# Antibody substitutions against the Stress responsive A/B Barrel Domain

The target is the Stress responsive A/B Barrel Domain: MIKHIVMWTLKEKAEGASKKENIAKMKAMLESLEDKIEEIKAFEVGVNYNDSKAAHDLLLYSEFEDKDALARYQVHPDHVKVAEFVRAVTEDRAVVDYQL

The starting antibody Fv, numbered sequentially along each chain: VH: EVQLVQSGAEVKKPGSSVKVSCKASGGPLIYYTISWVRQAPGQGLEWMGGIFQVLDDTNYAQKFQGRVTITADESTSTAYMELSSLRSEDTAVYYCARLYLGPPDKKGSWGQGTLVTVSS VL: NFMLTQPHSVSESPGKTVTISCTRSSGPIELHKIYWYQQRPGSAPTTVIYRNNQRASGVPDRFSGSIDSSSNSASLTISGLKTEDEADYYCQSRDHSLDALVFGGGTKLTVL

A model of the two together, with the target as the first chain:
């Protein structure tokens, strides 16, 4: 089981919308993937509540059967559409991939 | 909580079209996948298609491809399903539904249903 | 392409336990997510189970979902049956190749 964890910070304004609006859109787009992409075994999108200097705005926790499943997820057409929007509205991205 | 309210019952003649509306209250429609599901008298549930406006994603069941059109108007938070070239076997209750469940929405919702009767 | 096959009807007495099956015709069921809906007579359906075994909000814990790889089937189990559980029950899964939803044929539960 591969764990794929991503954190983002968002731009204050992008795609004609505020950070708050884009967090809501990004969360909805990410959550739409869970039932569309069969490789996803677990999927959770968290919005940060605590404003600190190290804080990110939004987190994805996800699980996949193996590395090949993660790779298929990343090139899935619906993921590609979501990733395009994510890149347009985010400033920074951090990723941890692991298995235990 | 988001609720789905559908337009009223319709009686149609064979060969005509029907357009059923589905208004979302309590939240923007753009954040939800809206499916259309029908149920003929005494029969089971049959998926017709769905729309997710944020991704410009509209899908149709093969059986209805070419006869069904699903659209959404975000300014009024309303989805529409139009079925053309109606036949008597299209007599059914038509539901709109939000079938995706995830945080924070673990309930989903179905509209109350719209009876469409196709009579000669 | 696949079908989901359910028994046409099941019946059981109040207080007992019933299991409704949903058999996938092709492809391993454990690789897919199964949803369950309840429809009382004259009413719209409501979701009871999502993603195999997760109860929808407000659904009593006497409702449970499970997957059995050996029979390639999902099951909805209702313990402590009440007369209000008398309804039609549908399983549903997504066909990822067609990006389409597939419903089972439905099971009529009678509580005698």
């Amino acid at each position: 089981m591969i764990k794929h964890i991503v954190m983002w910070t968002l731009k204050e304004k992008a795609e004609g919308a505020s950070k708050k609006e884009n967090i809501a859109k990004m969360k909805a787009m990410l959550e739409s993937l869970e039932d569309k992409i069969e490789e996803i075994k677990a999927f959770e999108v968290g919005v940060n509540y605590n404003d600190s200097k190290a804080a990110h705005d939004l987190l994805l926790y996800s699980e996949f059967e193996d590395k090949d499943a993660l790779a298929r997820y990343q090139v899935h057409p619906d993921h590609v559409k979501v990733a395009e929007f994510v890149r347009a509205v985010t400033e920074d991205r951090a990723v941890v991939d692991y298995q235990l | 909580e988001v609720q789905l309210v559908q337009s009223g019952a319709e009686v149609k003649k064979p060969g005509s079209s029907v357009k059923v509306s589905c208004k979302a209250s309590g939240g923007p429609l753009i954040y939800y996948t809206i499916s259309w599901v029908r149920q003929a008298p005494g029969q089971g549930l049959e998926w017709m298609g769905g729309i997710f406006q944020v991704l410009d994603d509209t899908n149709y069941a093969q059986k209805f491809q070419g006869r069904v059109t699903i659209t959404a108007d975000e300014s009024t938070s309303t989805a529409y399903m139009e079925l053309s070239s109606l036949r008597s076997e299209d007599t059914a209750v038509y539901y709109c539904a939000r079938l995706y469940l995830g945080p924070p929405d673990k309930k989903g919702s179905w509209g109350q249903g719209t009876l469409v009767t196709v009579s000669s | 392409n696949f079908m989901l096959t359910q028994p046409h009807s099941v019946s059981e007495s109040p207080g007992k336990t019933v299991t409704i099956s949903c058999t996938r015709s092709s492809g391993p069921i454990e690789l897919h997510k199964i949803y369950w809906y309840q429809q009382r007579p004259g009413s719209a359906p409501t979701t009871v189970i999502y993603r195999n075994n997760q109860r929808a909000s407000g659904v009593p814990d006497r409702f449970s979902g499970s997957i059995d790889s050996s029979s390639n089937s999902a099951s909805l189990t209702i313990s402590g049956l009440k007369t209000e559980d008398e309804a039609d029950y549908y399983c549903q899964s997504r066909d990822h190749s067609l990006d389409a939803l597939v419903f089972g044929g439905g099971t009529k539960l009678t509580v005698l």

All structures and binding outcomes here are computed predictions, not measurements.

## 1. Light-chain Arg94→His

Problem: Classify the predicted effect of light-chain Arg94→His on binding as increased, decreased, or unchanged.

Solution: Greatly decreased. In CDR-L3, Arg94 hydrogen-bonds to the backbone of target Asp35 and rests against Lys36. Histidine may be too short to do this, and the variant has no reliable modelled pose. The starting design remains the template, meaning the best design so far.

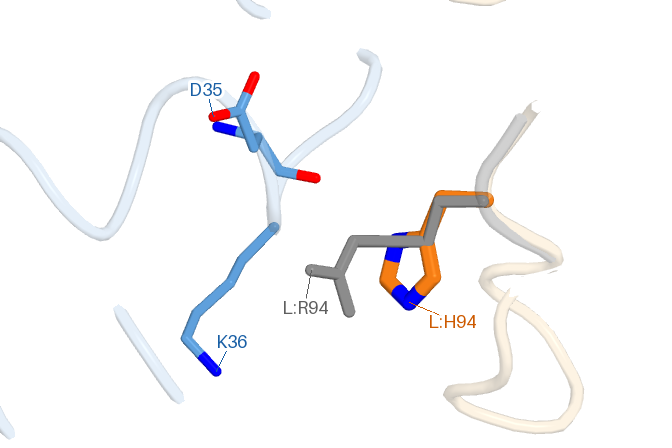
Light-chain Arg94→His, with the old side chain gray, the new one orange, and target Asp35 and Lys36 blue. Only one of the repeated predictions is pictured each time, with dashes for its possible hydrogen bonds; only those that persist from model to model count as bonds in the text.

## 2. Heavy-chain Leu101→Ile

Problem: Before heavy-chain Leu101→Ile goes on an order sheet, is it predicted to hurt binding?

Solution: No, it is essentially neutral. This CDR-H3 leucine only grazes target Asp35, so little seems lost when isoleucine makes no lasting contact. The template keeps leucine.

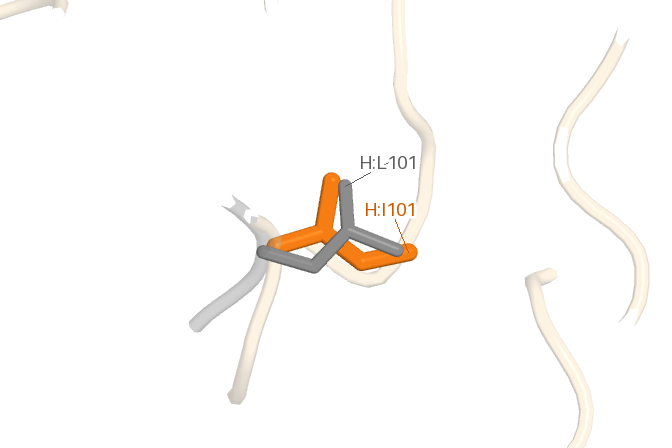
Heavy-chain Leu101→Ile, with no target residue near enough to draw.

## 3. Heavy-chain Tyr100→Gln

Problem: What would you expect heavy-chain Tyr100→Gln to do to binding strength, if anything?

Solution: Probably nothing. In CDR-H3, Tyr100 hydrogen-bonds to the backbone of target Glu31 and lies against Asp35, whereas glutamine merely brushes Asp35. The contacts do not explain why this loss is tolerated. Tyrosine stays.

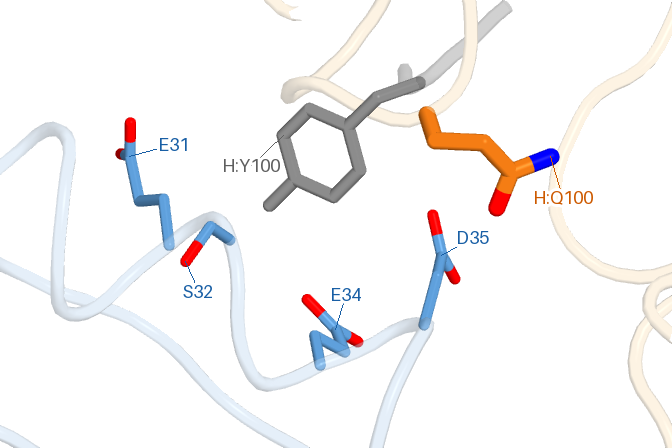
Heavy-chain Tyr100→Gln beside target Glu31, Ser32, Glu34 and Asp35.

## 4. Light-chain His96→Trp

Problem: Characterise the binding outcome of light-chain His96→Trp.

Solution: Severely impaired predicted binding. In CDR-L3, His96 hydrogen-bonds to the backbone of target Lys36 and sits against Lys36 and Glu38. The variant cannot be placed with confidence, perhaps because tryptophan is too bulky here. Histidine stays.

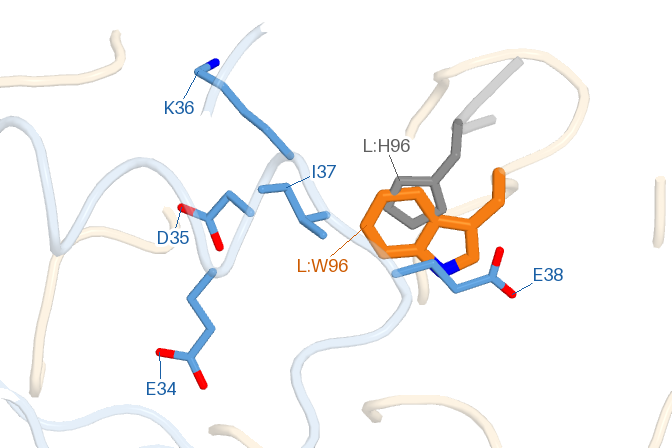
Light-chain His96→Trp beside target residues Glu34 to Glu38.

## 5. Light-chain Arg94→Lys

Problem: Is predicted binding increased, decreased, or unchanged by light-chain Arg94→Lys?

Solution: Sharply decreased. Lysine preserves the positive charge, yet no dependable pose emerges. Together with the histidine result, this suggests that bonding to the backbone of target Asp35 needs arginine's reach and flat guanidinium group. Arginine stays.

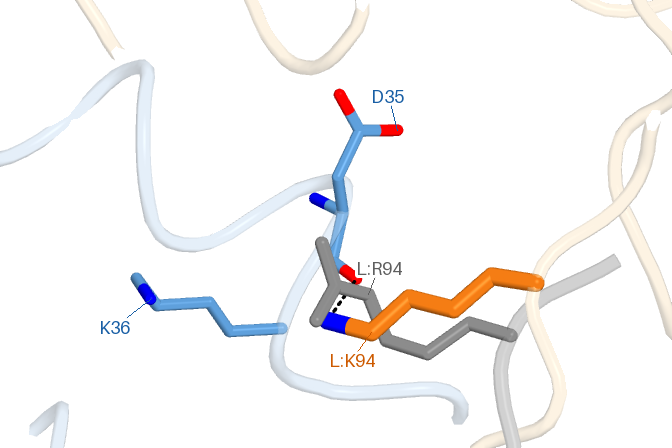
Light-chain Arg94→Lys beside target Asp35 and Lys36.

## 6. Light-chain Arg51→Glu

Problem: Does light-chain Arg51→Glu hurt binding to the target?

Solution: Yes, predicted binding suffers badly. In CDR-L2, Arg51 forms salt bridges with target Glu34 and Asp35. Glutamate would probably repel both acids, although the variant gives no trustworthy pose to inspect. The template is unchanged.

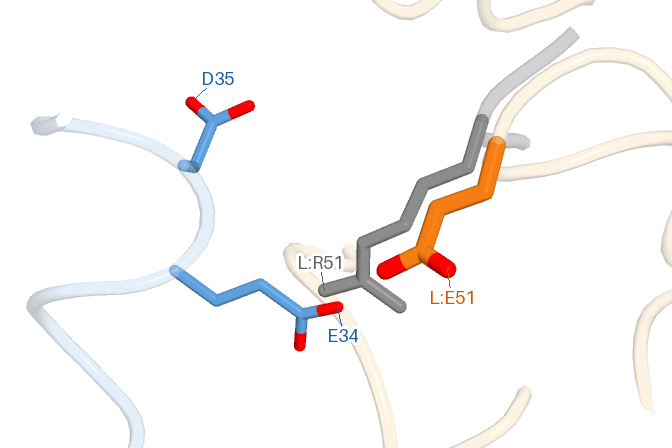
Light-chain Arg51→Glu beside target Glu34 and Asp35.

## 7. Heavy-chain Asp57→Tyr

Problem: How would you expect heavy-chain Asp57→Tyr to affect binding, if at all?

Solution: Probably weaken it greatly. In CDR-H2, Asp57 forms a salt bridge with target Lys36, despite lying near the target's acidic Asp78. Tyrosine removes the charge and adds bulk, and either might explain why the modelled complex becomes uncertain. Aspartate stays.

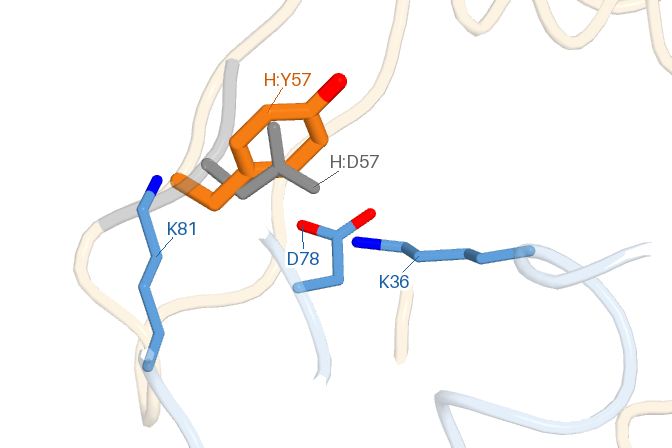
Heavy-chain Asp57→Tyr beside target Lys36, Asp78 and Lys81.

## 8. Light-chain Leu31→Lys

Problem: Characterise the binding outcome of light-chain Leu31→Lys.

Solution: Improved predicted binding. This CDR-L1 leucine skims target Glu38 and Lys41, and lysine adds a faint contact with Glu65. Elsewhere, heavy-chain Tyr100 stops packing against target Asp35. A positive charge may suit the nearby glutamates, though such light contacts are thin evidence. This variant becomes the template.

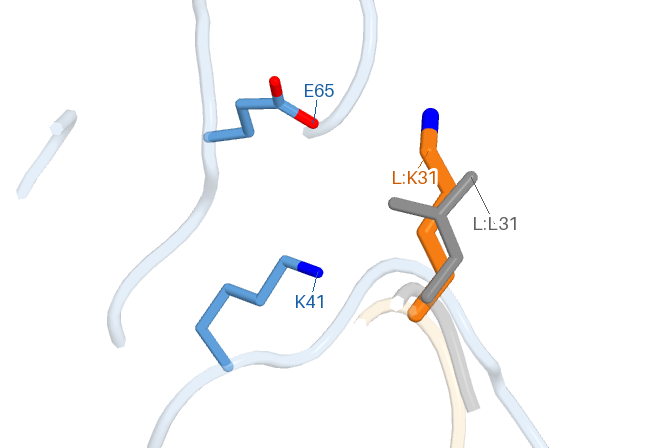
Light-chain Leu31→Lys beside target Lys41 and Glu65.

## 9. Light-chain His96→Phe

Problem: Classify predicted binding after light-chain His96→Phe as increased, decreased, or unchanged.

Solution: Decreased. Phenylalanine lies against target Lys36, Ile37 and Glu38 but cannot make histidine's hydrogen bond to the backbone. Light-chain Asp99 also loses its salt bridge to target Lys36, while heavy-chain Tyr100 regains its packing against target Asp35. Given the tryptophan result too, a compact polar ring seems preferable. Histidine stays.

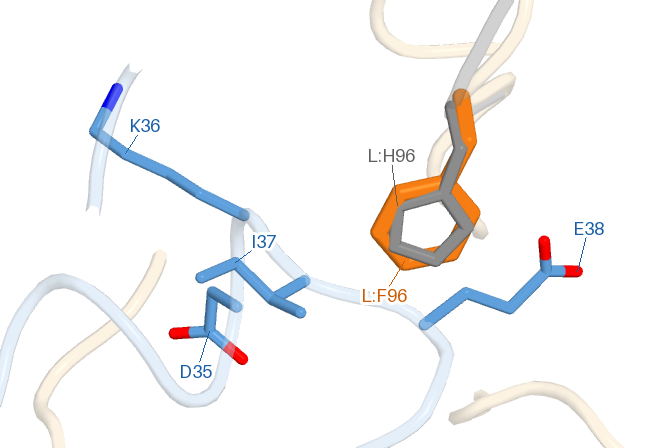
Light-chain His96→Phe beside target residues Asp35 to Glu38.

## 10. Light-chain Glu30→Gln

Problem: Before light-chain Glu30→Gln is ordered, should it be expected to hurt binding?

Solution: No, the prediction is essentially neutral. This CDR-L1 glutamate hardly reaches target Lys41, and glutamine holds no consistent contact, so the charge appears dispensable. The template keeps glutamate.

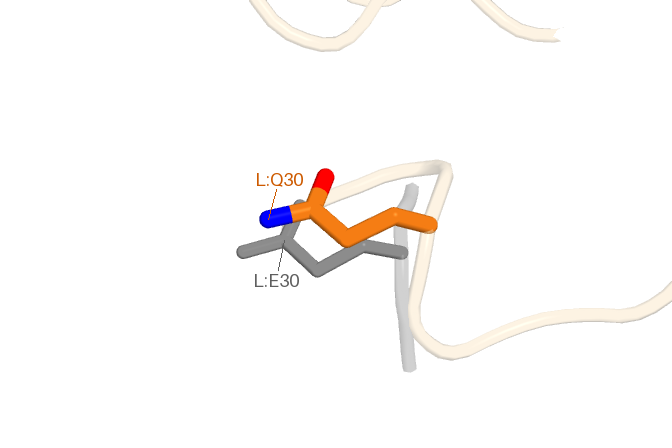
Light-chain Glu30→Gln, with no target residue near enough to draw.

## 11. Heavy-chain Tyr31→Met

Problem: What would you expect heavy-chain Tyr31→Met to do to binding strength, if anything?

Solution: Probably nothing. At this CDR-H1 position, both side chains cover Ala24, Lys25 and Ala28 on a target helix. Nonpolar surface seems sufficient, with or without an aromatic ring. Tyrosine stays.

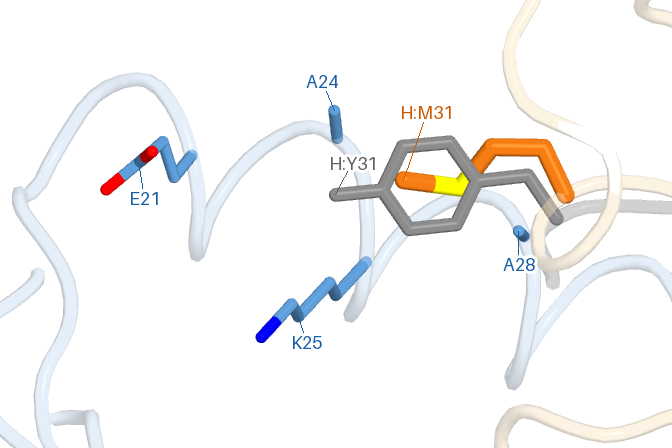
Heavy-chain Tyr31→Met beside target Glu21, Ala24, Lys25 and Ala28.

## 12. Heavy-chain Tyr31→Gly

Problem: Characterise the binding outcome of heavy-chain Tyr31→Gly.

Solution: Impaired predicted binding. Glycine gives up target Ala24 and Lys25 and only grazes Ala28. The position apparently needs a side chain large enough to cover the helix, as tyrosine and methionine do. The template is unchanged.

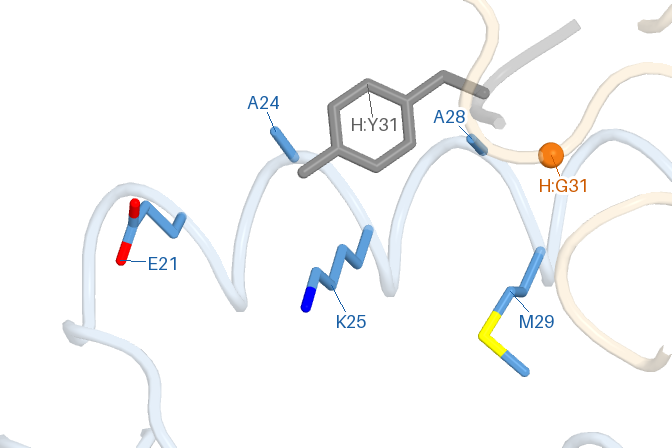
Heavy-chain Tyr31→Gly beside target Glu21, Ala24, Lys25, Ala28 and Met29.

## 13. Heavy-chain Gly102→Thr

Problem: Is predicted binding increased, decreased, or unchanged by heavy-chain Gly102→Thr?

Solution: Increased. This CDR-H3 glycine has no stable contact, whereas threonine settles against target Glu31. Heavy-chain Tyr100 also packs against target Asp35 again. Threonine may help by filling a gap and stiffening the loop. This variant becomes the template.

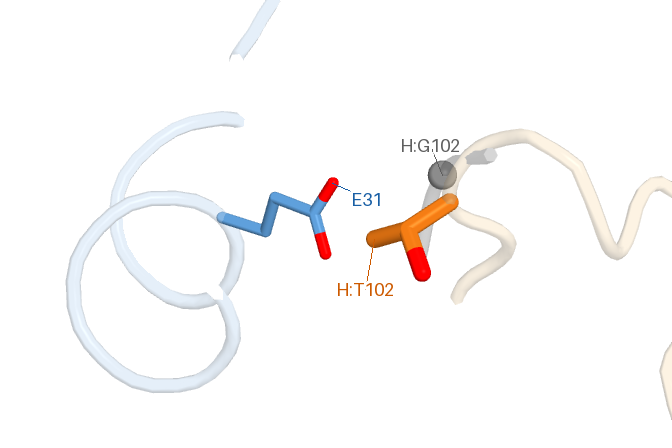
Heavy-chain Gly102→Thr beside target Glu31.

## 14. Heavy-chain Val54→Leu

Problem: Does heavy-chain Val54→Leu hurt binding to the target?

Solution: No, it is actually predicted to help. In CDR-H2, valine contacts only target Met29, while the longer leucine also reaches Lys25, probably burying more nonpolar surface. Heavy-chain Thr102 gains a hydrogen bond to target Glu31 as well. Leucine is carried into the template.

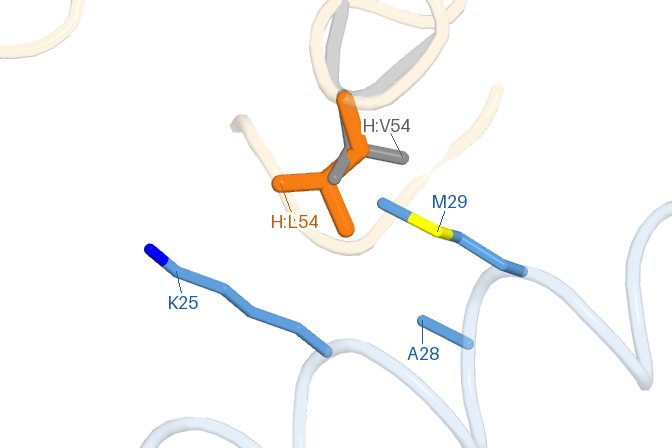
Heavy-chain Val54→Leu beside target Lys25, Ala28 and Met29.

## 15. Heavy-chain Pro104→Ser

Problem: What, if anything, would you expect heavy-chain Pro104→Ser to do to binding?

Solution: Probably nothing. This CDR-H3 proline makes no persistent contact, and serine adds a hydrogen bond to target Lys27. However, heavy-chain Thr102 and Pro103 lose their hydrogen bonds to target Glu31 and Lys27, respectively, which may cancel the gain. Proline stays.

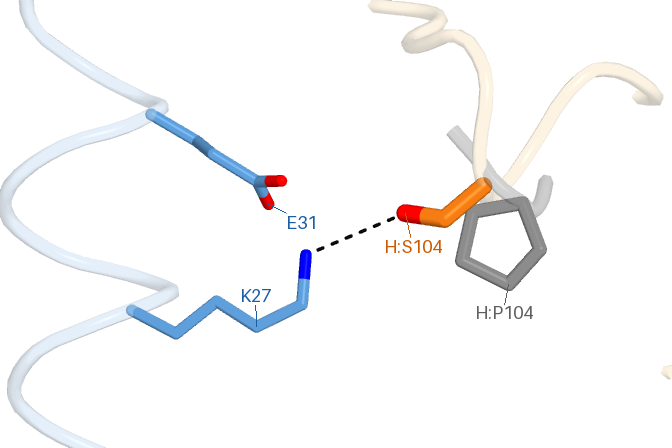
Heavy-chain Pro104→Ser beside target Lys27 and Glu31.

## 16. Heavy-chain Leu54→Glu

Problem: Characterise the binding outcome of heavy-chain Leu54→Glu.

Solution: Severely impaired predicted binding. Glutamate still meets target Met29 but loses the packing against Lys25 and forms no salt bridge with it. Heavy-chain Thr102 loses its hydrogen bond, while light-chain Arg94 gains packing against target Asp35. The likely cost is burying a charge on a patch that suits valine and leucine. Leucine stays.

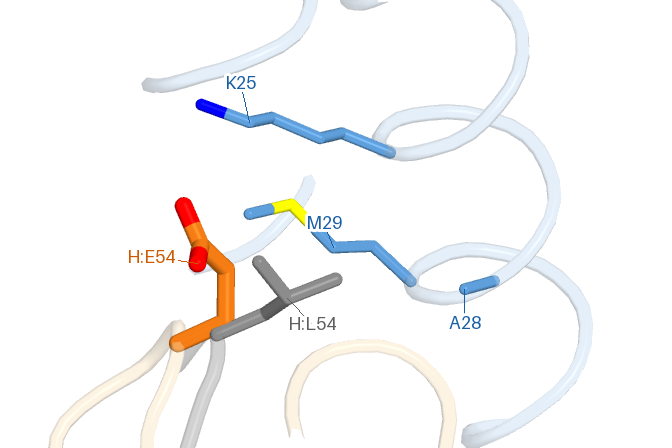
Heavy-chain Leu54→Glu beside target Lys25, Ala28 and Met29.

## 17. Heavy-chain Pro103→Gly

Problem: Classify predicted binding after heavy-chain Pro103→Gly as increased, decreased, or unchanged.

Solution: Essentially unchanged. This CDR-H3 residue's backbone hydrogen bond moves from target Lys27 to Glu31, and heavy-chain Thr102 loses its own bond to that glutamate. The loop seems able to rearrange these bonds at little cost. The template keeps proline.

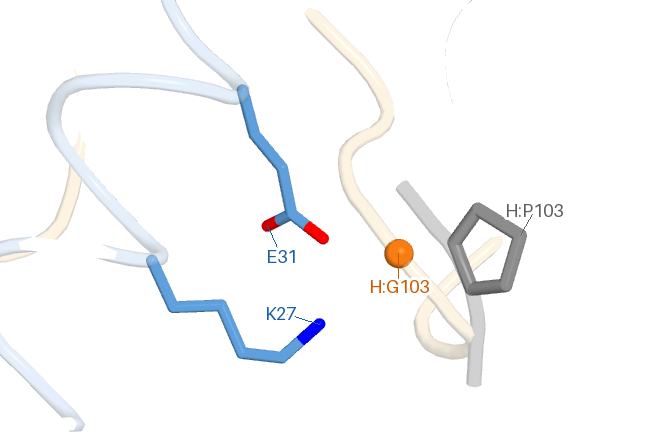
Heavy-chain Pro103→Gly beside target Lys27 and Glu31.

## 18. Heavy-chain Leu55→Phe

Problem: Before heavy-chain Leu55→Phe goes on an order sheet, does it hurt binding?

Solution: Yes, predicted binding suffers. In CDR-H2, Leu55 nestles against target Met29, Lys81 and Val82, and its backbone hydrogen-bonds to Lys81. Phenylalanine keeps target Met29 and Val82 and adds Leu33 and Asp78, but loses Lys81. The hydrogen bond from heavy-chain Thr102 also disappears. The larger ring may shift the loop out of position. Leucine stays.

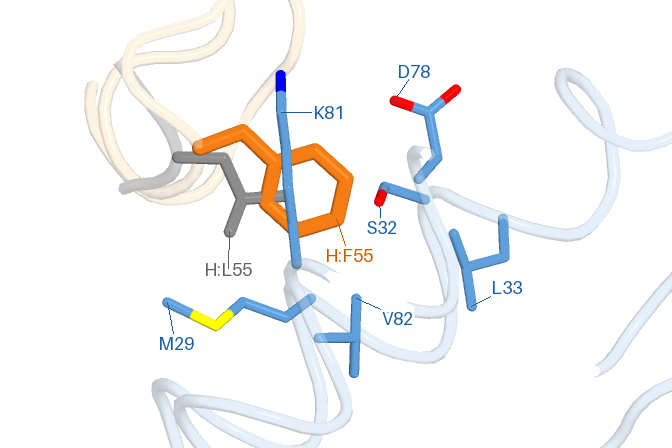
Heavy-chain Leu55→Phe beside target Met29, Ser32, Leu33, Asp78, Lys81 and Val82.

## The best design and what the target wants

The best design combines light-chain Leu31→Lys with heavy-chain Val54→Leu/Gly102→Thr. It is predicted to bind far better than the start, and its interface is modelled with confidence.

Its sequence: VH: EVQLVQSGAEVKKPGSSVKVSCKASGGPLIYYTISWVRQAPGQGLEWMGGIFQLLDDTNYAQKFQGRVTITADESTSTAYMELSSLRSEDTAVYYCARLYLTPPDKKGSWGQGTLVTVSS VL: NFMLTQPHSVSESPGKTVTISCTRSSGPIEKHKIYWYQQRPGSAPTTVIYRNNQRASGVPDRFSGSIDSSSNSASLTISGLKTEDEADYYCQSRDHSLDALVFGGGTKLTVL

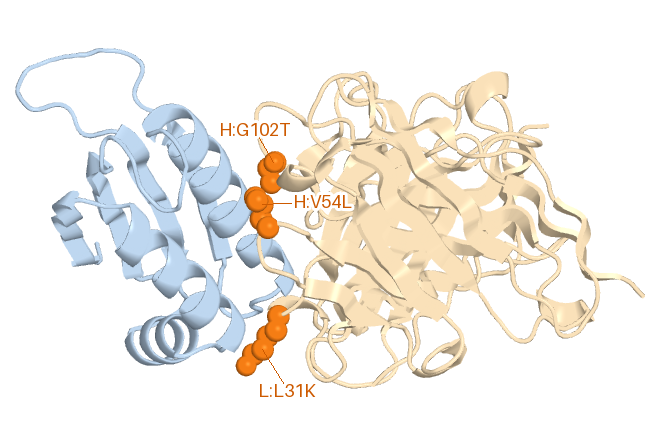
The final complex, with the target pale blue, the binder pale orange, and side chains that differ from the start as orange spheres.

Around target Glu34, Asp35 and Lys36, the predictions favor specific polar partners. Light-chain Arg51 pairs with the two acids, and heavy-chain Asp57 pairs with the lysine. Light-chain Arg94 and His96 hydrogen-bond to the target backbone, both at Asp35 in the best design. Light-chain Lys33 and Tyr35 also bond to this stretch, but no variant tests them.

Along the target helix bearing Ala24, Lys25, Ala28 and Met29, the predictions favor well-fitted nonpolar surface: tyrosine or methionine at heavy-chain position 31, and leucine at heavy-chain positions 54 and 55, beside the untested Phe52. They also favor threonine at heavy-chain position 102 and lysine at light-chain position 31. Heavy-chain positions 100, 101, 103 and 104 and light-chain position 30 each tolerate the one substitution tried.

The predictions argue against removing or reversing the charges of light-chain Arg51 and heavy-chain Asp57, treating lysine as a stand-in for light-chain Arg94, and putting larger aromatic side chains at light-chain position 96 or heavy-chain position 55. They also disfavor stripping the side chain from heavy-chain position 31 or placing an acid against target Met29.